The target was a TonB family protein from Sphingomonas: MNPSIPSEVRKRGISGTAYLVCRVQRNKHLRNCSVLKETPAGSGFGAAALAASPKFRIYPPEVDGKPSDLAWVIVPIEYHFQE

The starting binder was a nanobody, numbered sequentially along its chain: QVQLVQSGGGLVQAGGSLRLSCAASVRNYIVAVMGWYRQAPGKQRELVADITLDGGTVYADSGKGRFTISRDNAKNTVYLQMNRLKPEDTAVYYCHAALWNGILRRAWGQGTQVTVSS

The two are predicted to dock like this:
């Protein structure tokens, strides 16, 4: 039927997770975010996570000397229904 | 197992064009990002372009306007169209993929030489 679930369905008591892949910039902003997966499929959590992603700030991975062009990160966002 | 198999490359005169291809043979991974890096002798490996699963692209300044990246998700294959090639583009070009199955894993292709003669 309709595979997309509107964001209001998410607010009405469905829990789930969205996974984004994003490039982390030196100023901690995220760029080029894409939805990798959402559970349940068709829930709309991916779209919600993308819409929120401009507000995210993530320190760039700095463990090693890898160039910034290898700084892709996975961003998991959990949505919990209370009760 | 994960394998990235590249094709294309070779010798071309300045001003010419080449198209690189790279197919990912993977099981149980989402191929989140595919892209191309290059390394000239004595230089560090540098990004050329990458593309996400939904088509978002990033290009390095050196090839911007001349290079176009695309991907065919059904075949897990990424392409790099290189136009108006310059001797400065001479390098070994490596396909790259970011793979995810709960853990992020990176894979590299075998490399292909691109040589641009004047």
């Amino acid at each position: 039927m309709n595979p997309s679930i509107p964001s209001e369905v998410r607010k009405r008591g469905i829990s789930g997770t969205a996974y984004l892949v994003c490039r982390v910039q030196r100023n901690k902003h995220l760029r080029n975010c894409s939805v990798l997966k959402e559970t349940p499929a068709g829930s709309g959590f991916g779209a919600a996570a993308l819409a929120a992603s401009p507000k995210f700030r993530i320190y760039p991975p700095e463990v090693d000397g890898k160039p910034s062009d290898l700084a892709w990160v996975i961003v998991p966002i959990e949505y919990h229904f209370q009760e | 197992q994960v394998q990235l198999v590249q094709s294309g490359g070779g010798l071309v005169q300045a001003g010419g064009s080449l198209r690189l291809s790279c197919a990912a043979s993977v099981r149980n991974y989402i191929v989140a990002v595919m892209g191309w890096y290059r390394q000239a002798p004595g230089k560090q490996r540098e990004l050329v372009a990458d593309i996400t699963l939904d088509g978002g692209t990033v290009y390095a300044d050196s090839g911007k306007g001349r290079f176009t990246i695309s991907r065919d998700n059904a075949k897990n294959t990424v392409y790099l169209q290189m136009n108006r090639l310059k001797p400065e583009d001479t390098a070994v070009y490596y396909c790259h993929a970011a793979l995810w199955n709960g853990i992020l894993r990176r894979a590299w292709g075998q490399g292909t030489q691109v040589t641009v003669s004047s």

All structures and outcomes were computational predictions, not experimental measurements.

The first step changed binder Arg106, in CDR3, to Leu and was disfavored by the calculation. The arginine had made a hydrogen bond to the backbone of target Leu70, which a leucine side chain cannot do. The variant could not be placed reliably on the target, so the cause remained uncertain.

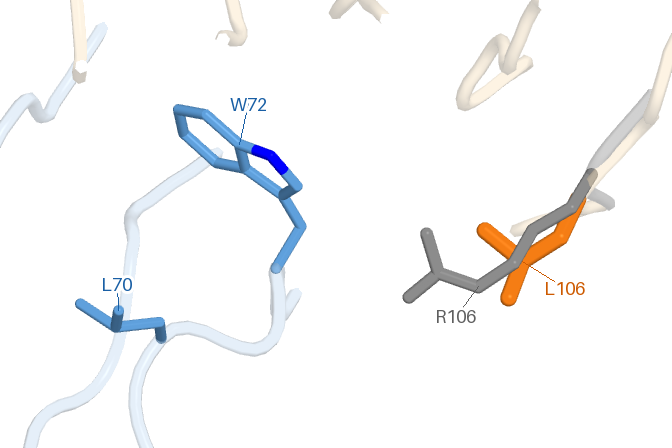
Arg106 to Leu near target Leu70 and Trp72, with the old side chain in gray, the new one in orange and target residues in blue. Only one of the repeated predictions is pictured each time, with dashes for its possible hydrogen bonds; only those that persist from model to model count as bonds in the text.

Changing Thr57 to Val in CDR2 made no appreciable difference relative to the parent, still the starting design. The threonine had only grazed target Asn32, and the valine made no consistent contact, suggesting a peripheral position. Elsewhere, binder Leu47 replaced Tyr37 and Trp108 against target Leu70.

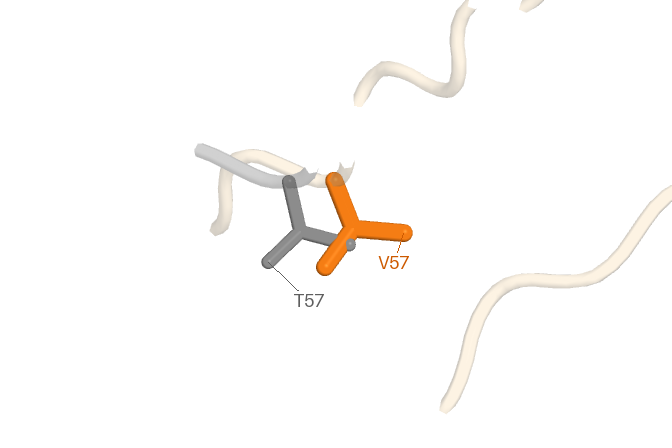
Thr57 to Val, with no target residue near enough to be drawn.

Trp100 to Lys, in CDR3, was strongly disfavored. The tryptophan had rested against target Tyr19, Leu36 and Ile74, a hydrophobic patch on the strands, and the variant had no dependable binding geometry. A flexible, charged side chain was probably a poor substitute for a broad ring on this surface.

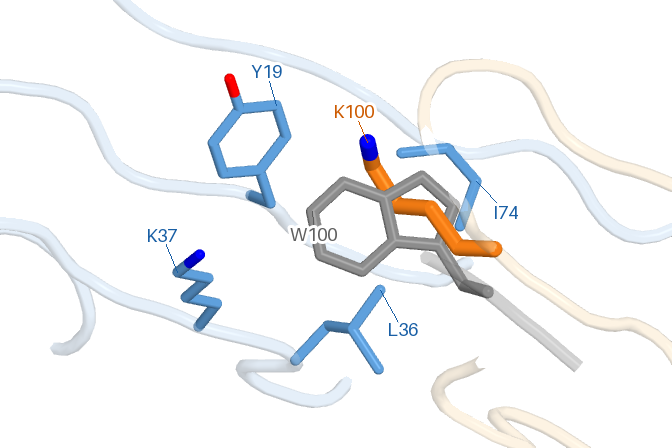
Trp100 to Lys, with target Tyr19, Leu36, Lys37 and Ile74.

When Asp50 in CDR2 was changed to Leu, the calculation disfavored the result. The aspartate had formed a salt bridge with target Arg23 and had both hydrogen-bonded to and packed against target Trp72. Leucine could supply neither polar interaction, which may explain why no reliable pose emerged.

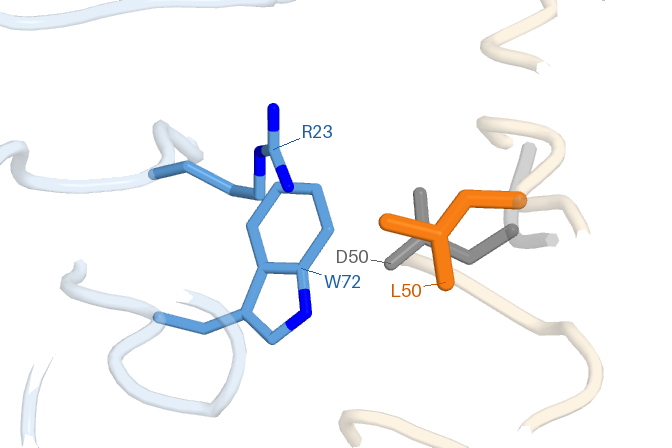
Asp50 to Leu, with target Arg23 and Trp72.

Arg106 to Glu was neither favored nor disfavored, and the parent was kept. The hydrogen bond to the backbone of target Leu70 disappeared, as did the packing of binder Tyr37 and Trp108 against that residue. These contacts thus appeared dispensable, and the earlier penalty for leucine may have reflected its hydrophobicity more than the loss of arginine.

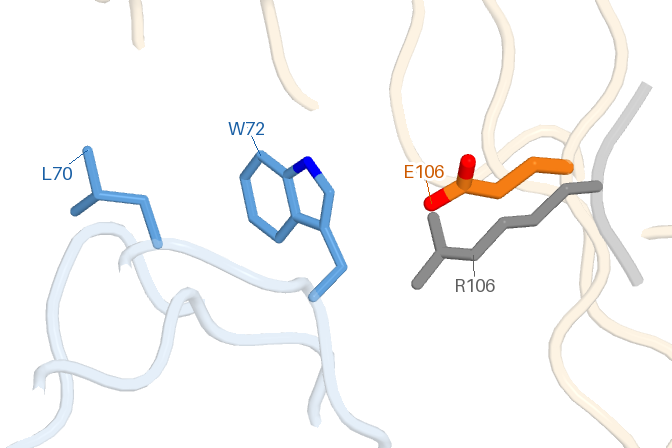
Arg106 to Glu, with target Leu70 and Trp72.

The change of Thr52 to Asp in CDR2 was heavily disfavored. The threonine had sat against target Ser34 and Trp72, with a hydrogen bond to the serine. No trustworthy placement was found for the variant, possibly because a second carboxylate near binder Asp50 was costly to bury.

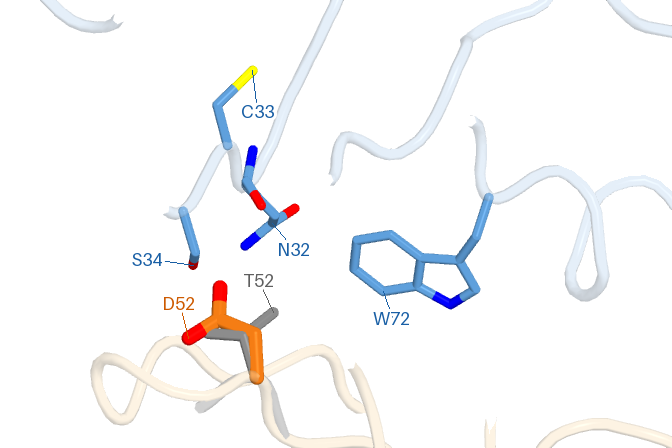
Thr52 to Asp, with the variant laid onto the parent's pose beside target Asn32, Cys33, Ser34 and Trp72.

Asp54 to Gly, also in CDR2, was favored by the calculation, and this variant became the parent. The aspartate had touched and hydrogen-bonded to target Ser34, whereas the glycine bonded to it through its backbone. The binder shifted, so that its Gly56 backbone hydrogen-bonded to target Arg23, its Val58 met the same arginine and its Ala98 reached target Trp72. Binder Asp50 and Thr52 ceased packing against that tryptophan, and binder Tyr37 left target Leu70. Removing the side chain may have freed the loop to settle differently on the strands.

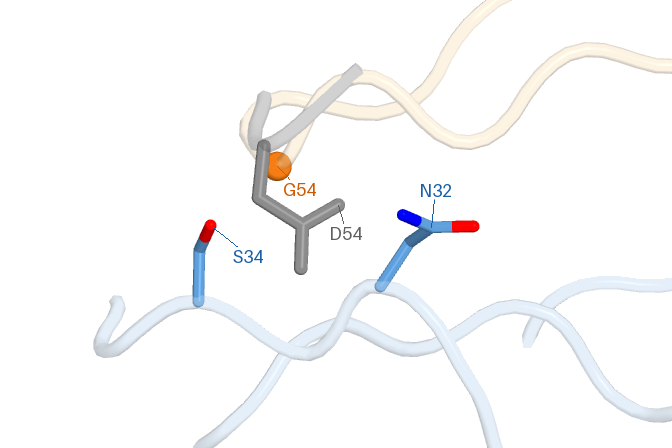
Asp54 to Gly, with the old binder laid onto the new pose beside target Asn32 and Ser34.

In the Gly54 parent, changing Val33 to Ala in CDR1 was strongly disfavored. Alanine still touched target Trp72, as valine had, but the pose moved, and binder Gly56 and Val58 lost target Arg23. New hydrogen bonds, including one from binder Tyr37 to that arginine, did not compensate. The bulk of valine probably helped to seat the binder on the tryptophan.

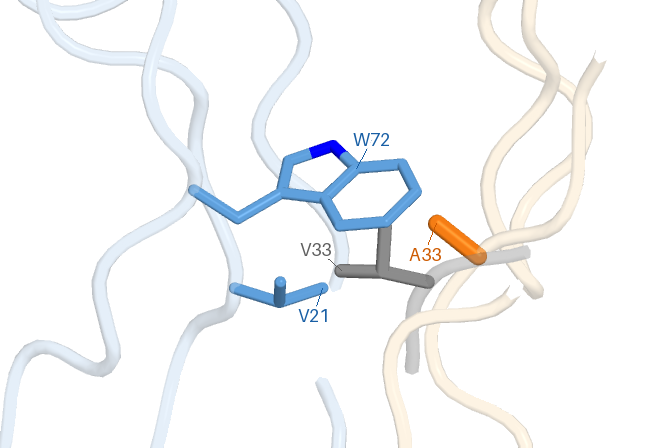
Val33 to Ala, with target Val21 and Trp72.

Asp50 to Phe was disfavored by a wide margin. The ring lay against target Arg23, Asn32 and Trp72, but the salt bridge to Arg23 was gone, and in the shifted pose binder Gly56 and Val58 also left that arginine. Added nonpolar surface apparently could not replace a small acidic group here.

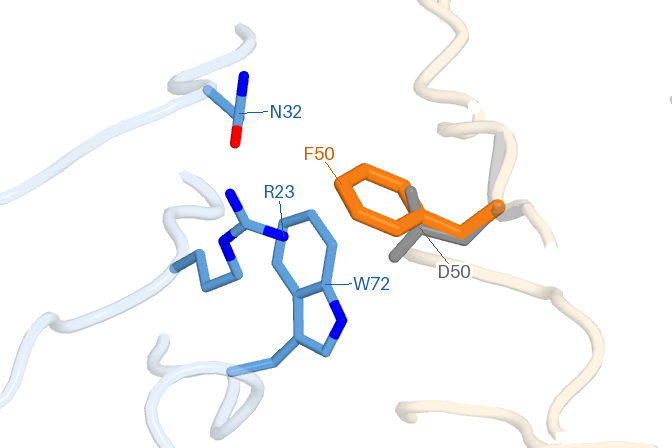
Asp50 to Phe, with the old binder laid onto the new pose beside target Arg23, Asn32 and Trp72.

The next step, Gly54 to Asn, was disfavored. The asparagine packed against target Ser34 and hydrogen-bonded to the backbone of target Val35, replacing the glycine's backbone bond to Ser34. The binder moved and lost two contacts that had arrived with glycine, from Gly56 to target Arg23 and from Ala98 to target Trp72. As both Asp and Asn trailed Gly, the loop seemed to benefit from flexibility or lack of bulk here.

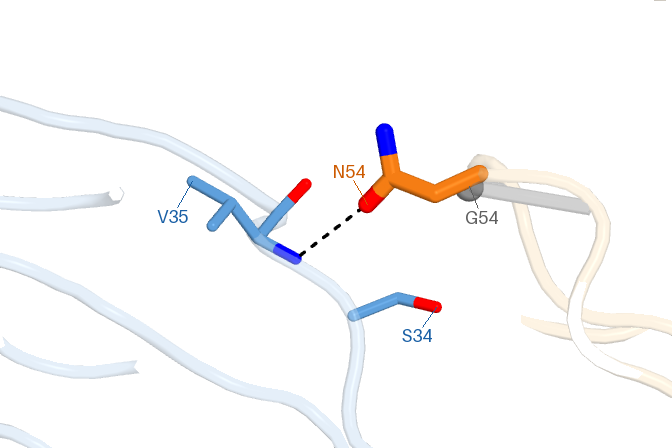
Gly54 to Asn, with the old binder laid onto the new pose beside target Ser34 and Val35.

Changing Tyr59 to Phe in CDR2 left the prediction essentially level, and the change was not retained. The tyrosine had no persistent target contact and the phenylalanine merely brushed target Leu70, so the hydroxyl appeared to contribute little.

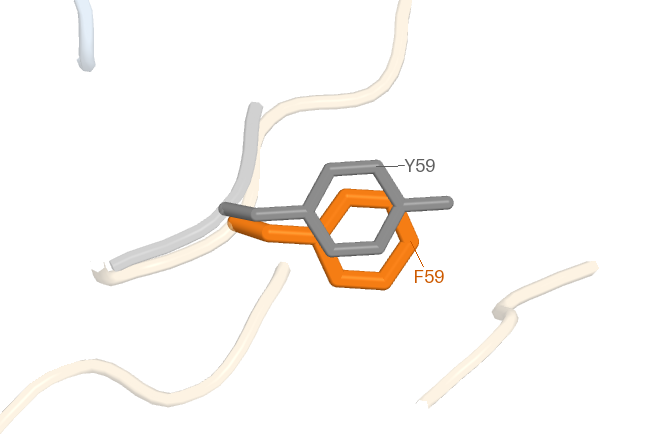
Tyr59 to Phe, with no target residue close enough to be shown.

For Val33 to Met, the calculation was sharply unfavorable. The valine had fitted against target Trp72, while the methionine variant gave no credible pose. Together with the alanine result, this suggested a narrow tolerance for size, with a longer side chain no more suitable than a shorter one.

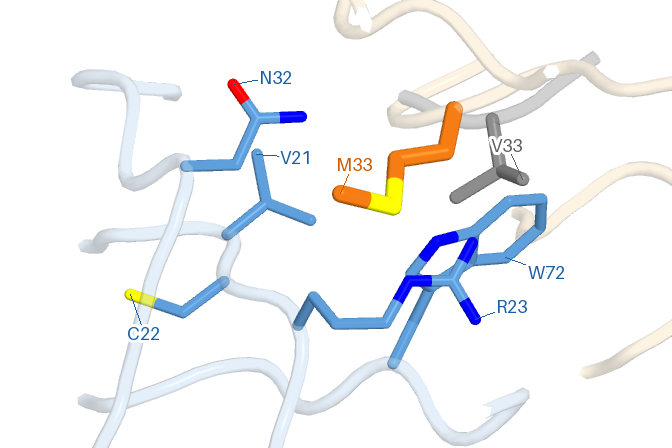
Val33 to Met, with target Val21, Cys22, Arg23, Asn32 and Trp72.

Thr52 to Ser was disfavored. In this parent the threonine only skimmed target Arg23, Asn32 and Trp72, whereas serine hydrogen-bonded to target Ser34 and packed against Trp72. However, binder Ala98 and Leu104 lost that tryptophan, and binder Gly56 lost its bond to target Arg23. The threonine methyl group may have helped to position its neighbors, although the direct contacts did not explain the result.

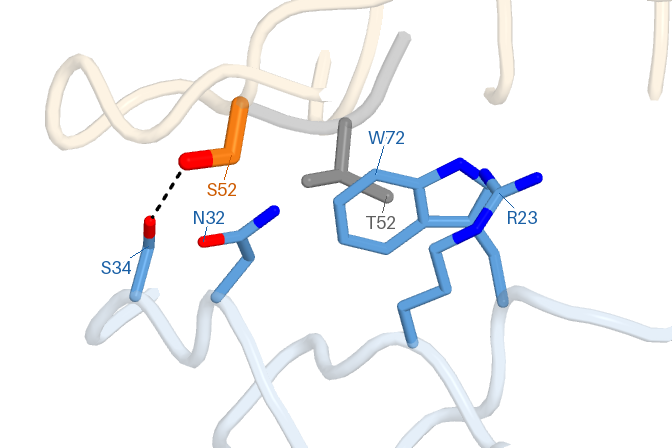
Thr52 to Ser, with target Arg23, Asn32, Ser34 and Trp72.

With Ile30 changed to Trp in CDR1, the calculation favored the parent. The tryptophan kept the isoleucine's contact with target Leu36, added a hydrogen bond to its backbone and reached target Lys37. These gains offered no explanation for the outcome, though the large ring may have been awkward to accommodate.

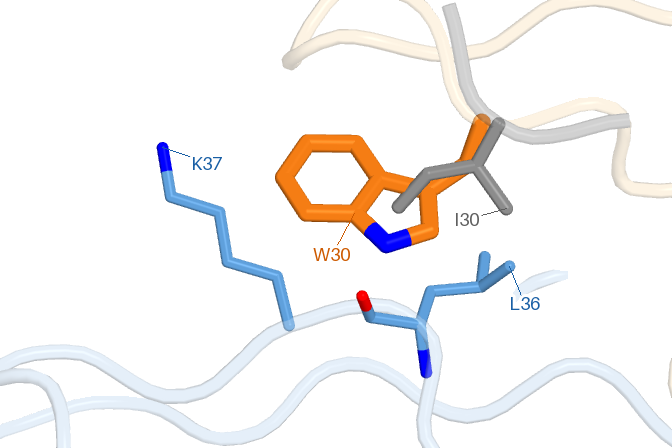
Ile30 to Trp, with target Leu36 and Lys37.

Asp50 to Asn proved strongly disfavored. The amide lay against target Trp72 but could not form the salt bridge with target Arg23. The pose shifted, separating binder Gly56 from the arginine and binder Ala98 and Leu104 from the tryptophan. Because asparagine nearly matches aspartate in size, the carboxylate itself was probably what Leu, Phe and Asn all lacked.

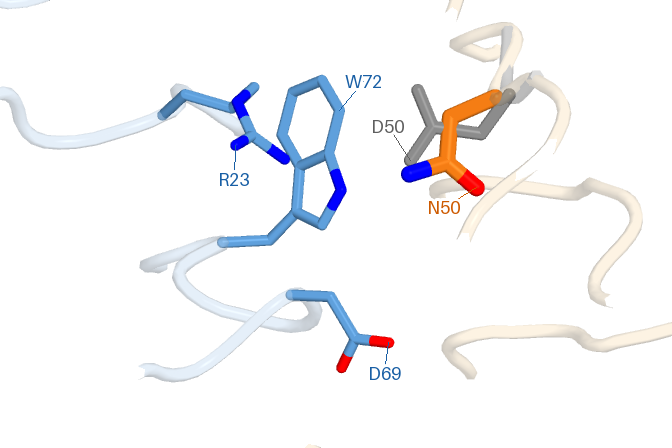
Asp50 to Asn, with the old binder laid onto the new pose beside target Arg23, Asp69 and Trp72.

Changing Val33 to Pro was heavily disfavored by the calculation. Valine's contact with target Trp72 gave way to a complex with no well-defined arrangement. Proline is similar in size but restricts the backbone and lacks an amide hydrogen, so shape and backbone geometry probably mattered as well as bulk.

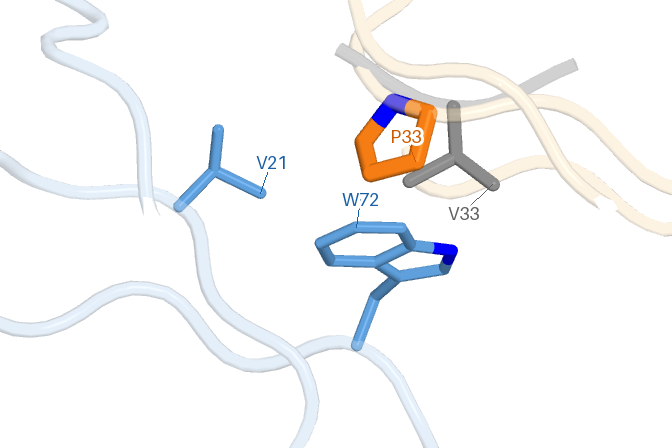
Val33 to Pro, with target Val21 and Trp72.

Leu53 to Asp, in CDR2, was disfavored. The leucine had leaned on target Ser34, whereas the aspartate made only glancing contact with target Ser34 and Val35. The shorter, charged side chain presumably gave up packing without finding a polar partner.

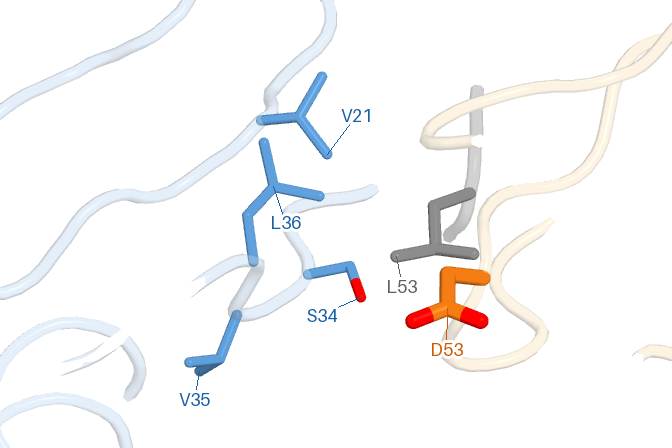
Leu53 to Asp, with target Val21, Ser34, Val35 and Leu36.

Gly56 to Val, in CDR2, was strongly favored and was carried forward. The glycine's backbone hydrogen bond to target Arg23 was replaced by packing of the valine against target Asn32 and Ser34. As the pose shifted, binder Thr52 regained its hydrogen bond to target Ser34, and binder Asp50 regained its hydrogen bond and packing with target Trp72. The salt bridge from Asp50 to target Arg23 was lost, as was the contact of binder Ala98 with the tryptophan. The branched side chain probably filled space that glycine had left open, and the value of Asp50 apparently did not rest on the salt bridge alone.

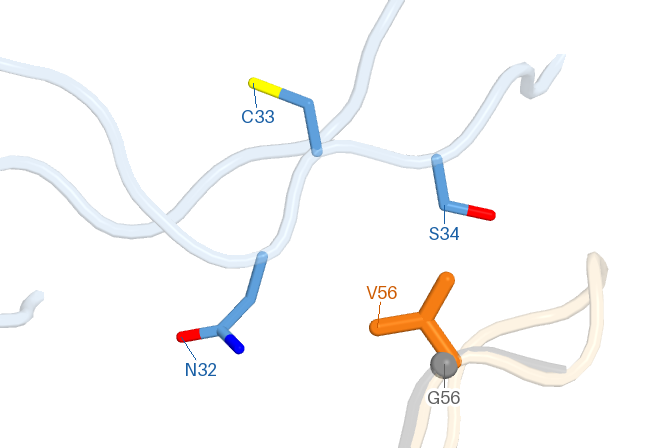
Gly56 to Val, with the old binder laid onto the new pose beside target Asn32, Cys33 and Ser34.

The best design combined Asp54 to Gly with Gly56 to Val. It was strongly favored over the starting nanobody, and its interface was predicted with confidence.

Its sequence was: QVQLVQSGGGLVQAGGSLRLSCAASVRNYIVAVMGWYRQAPGKQRELVADITLGGVTVYADSGKGRFTISRDNAKNTVYLQMNRLKPEDTAVYYCHAALWNGILRRAWGQGTQVTVSS

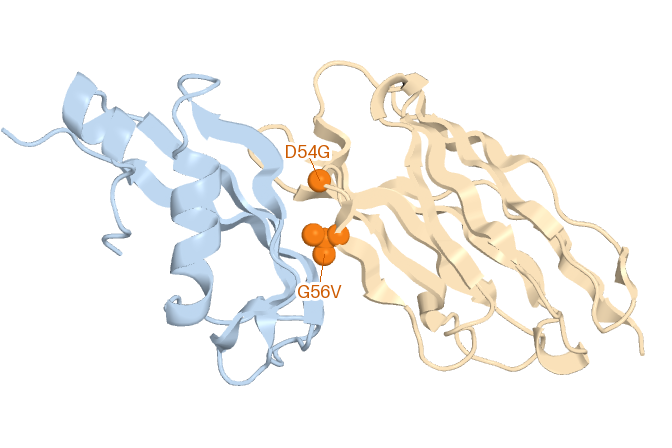
The whole final complex, with the target in pale blue, the binder in pale orange and the side chains that differ from the start as orange spheres.

Overall, the predictions favored a binder that covered the exposed hydrophobic residues of the target's strands. Binder Trp100 supplied a large aromatic face for target Tyr19, Leu36 and Ile74, and binder Ile30, Ala32 and Leu53 added aliphatic contacts around that leucine. Target Trp72 was the other focus, met by the compact binder Val33, the nonpolar Val58 and Leu104, and a hydrogen bond from the acidic Asp50. Near target Asn32 and Ser34, the preferred CDR2 had a branched, hydroxyl-bearing threonine at position 52, glycine at 54 and a small hydrophobic valine at 56.

The predictions argued against the charged replacements tried at binder positions 52, 53 and 100, removal of the carboxylate at 50, a different size or shape at 33, a bulky ring at 30 and leucine at 106. They were indifferent to conservative changes at 57 and 59 and to glutamate at 106. Extra contacts alone were a poor guide to predicted binding, which appeared to depend more on side chains sized to let CDR1 and CDR2 settle around target Trp72 and Ser34.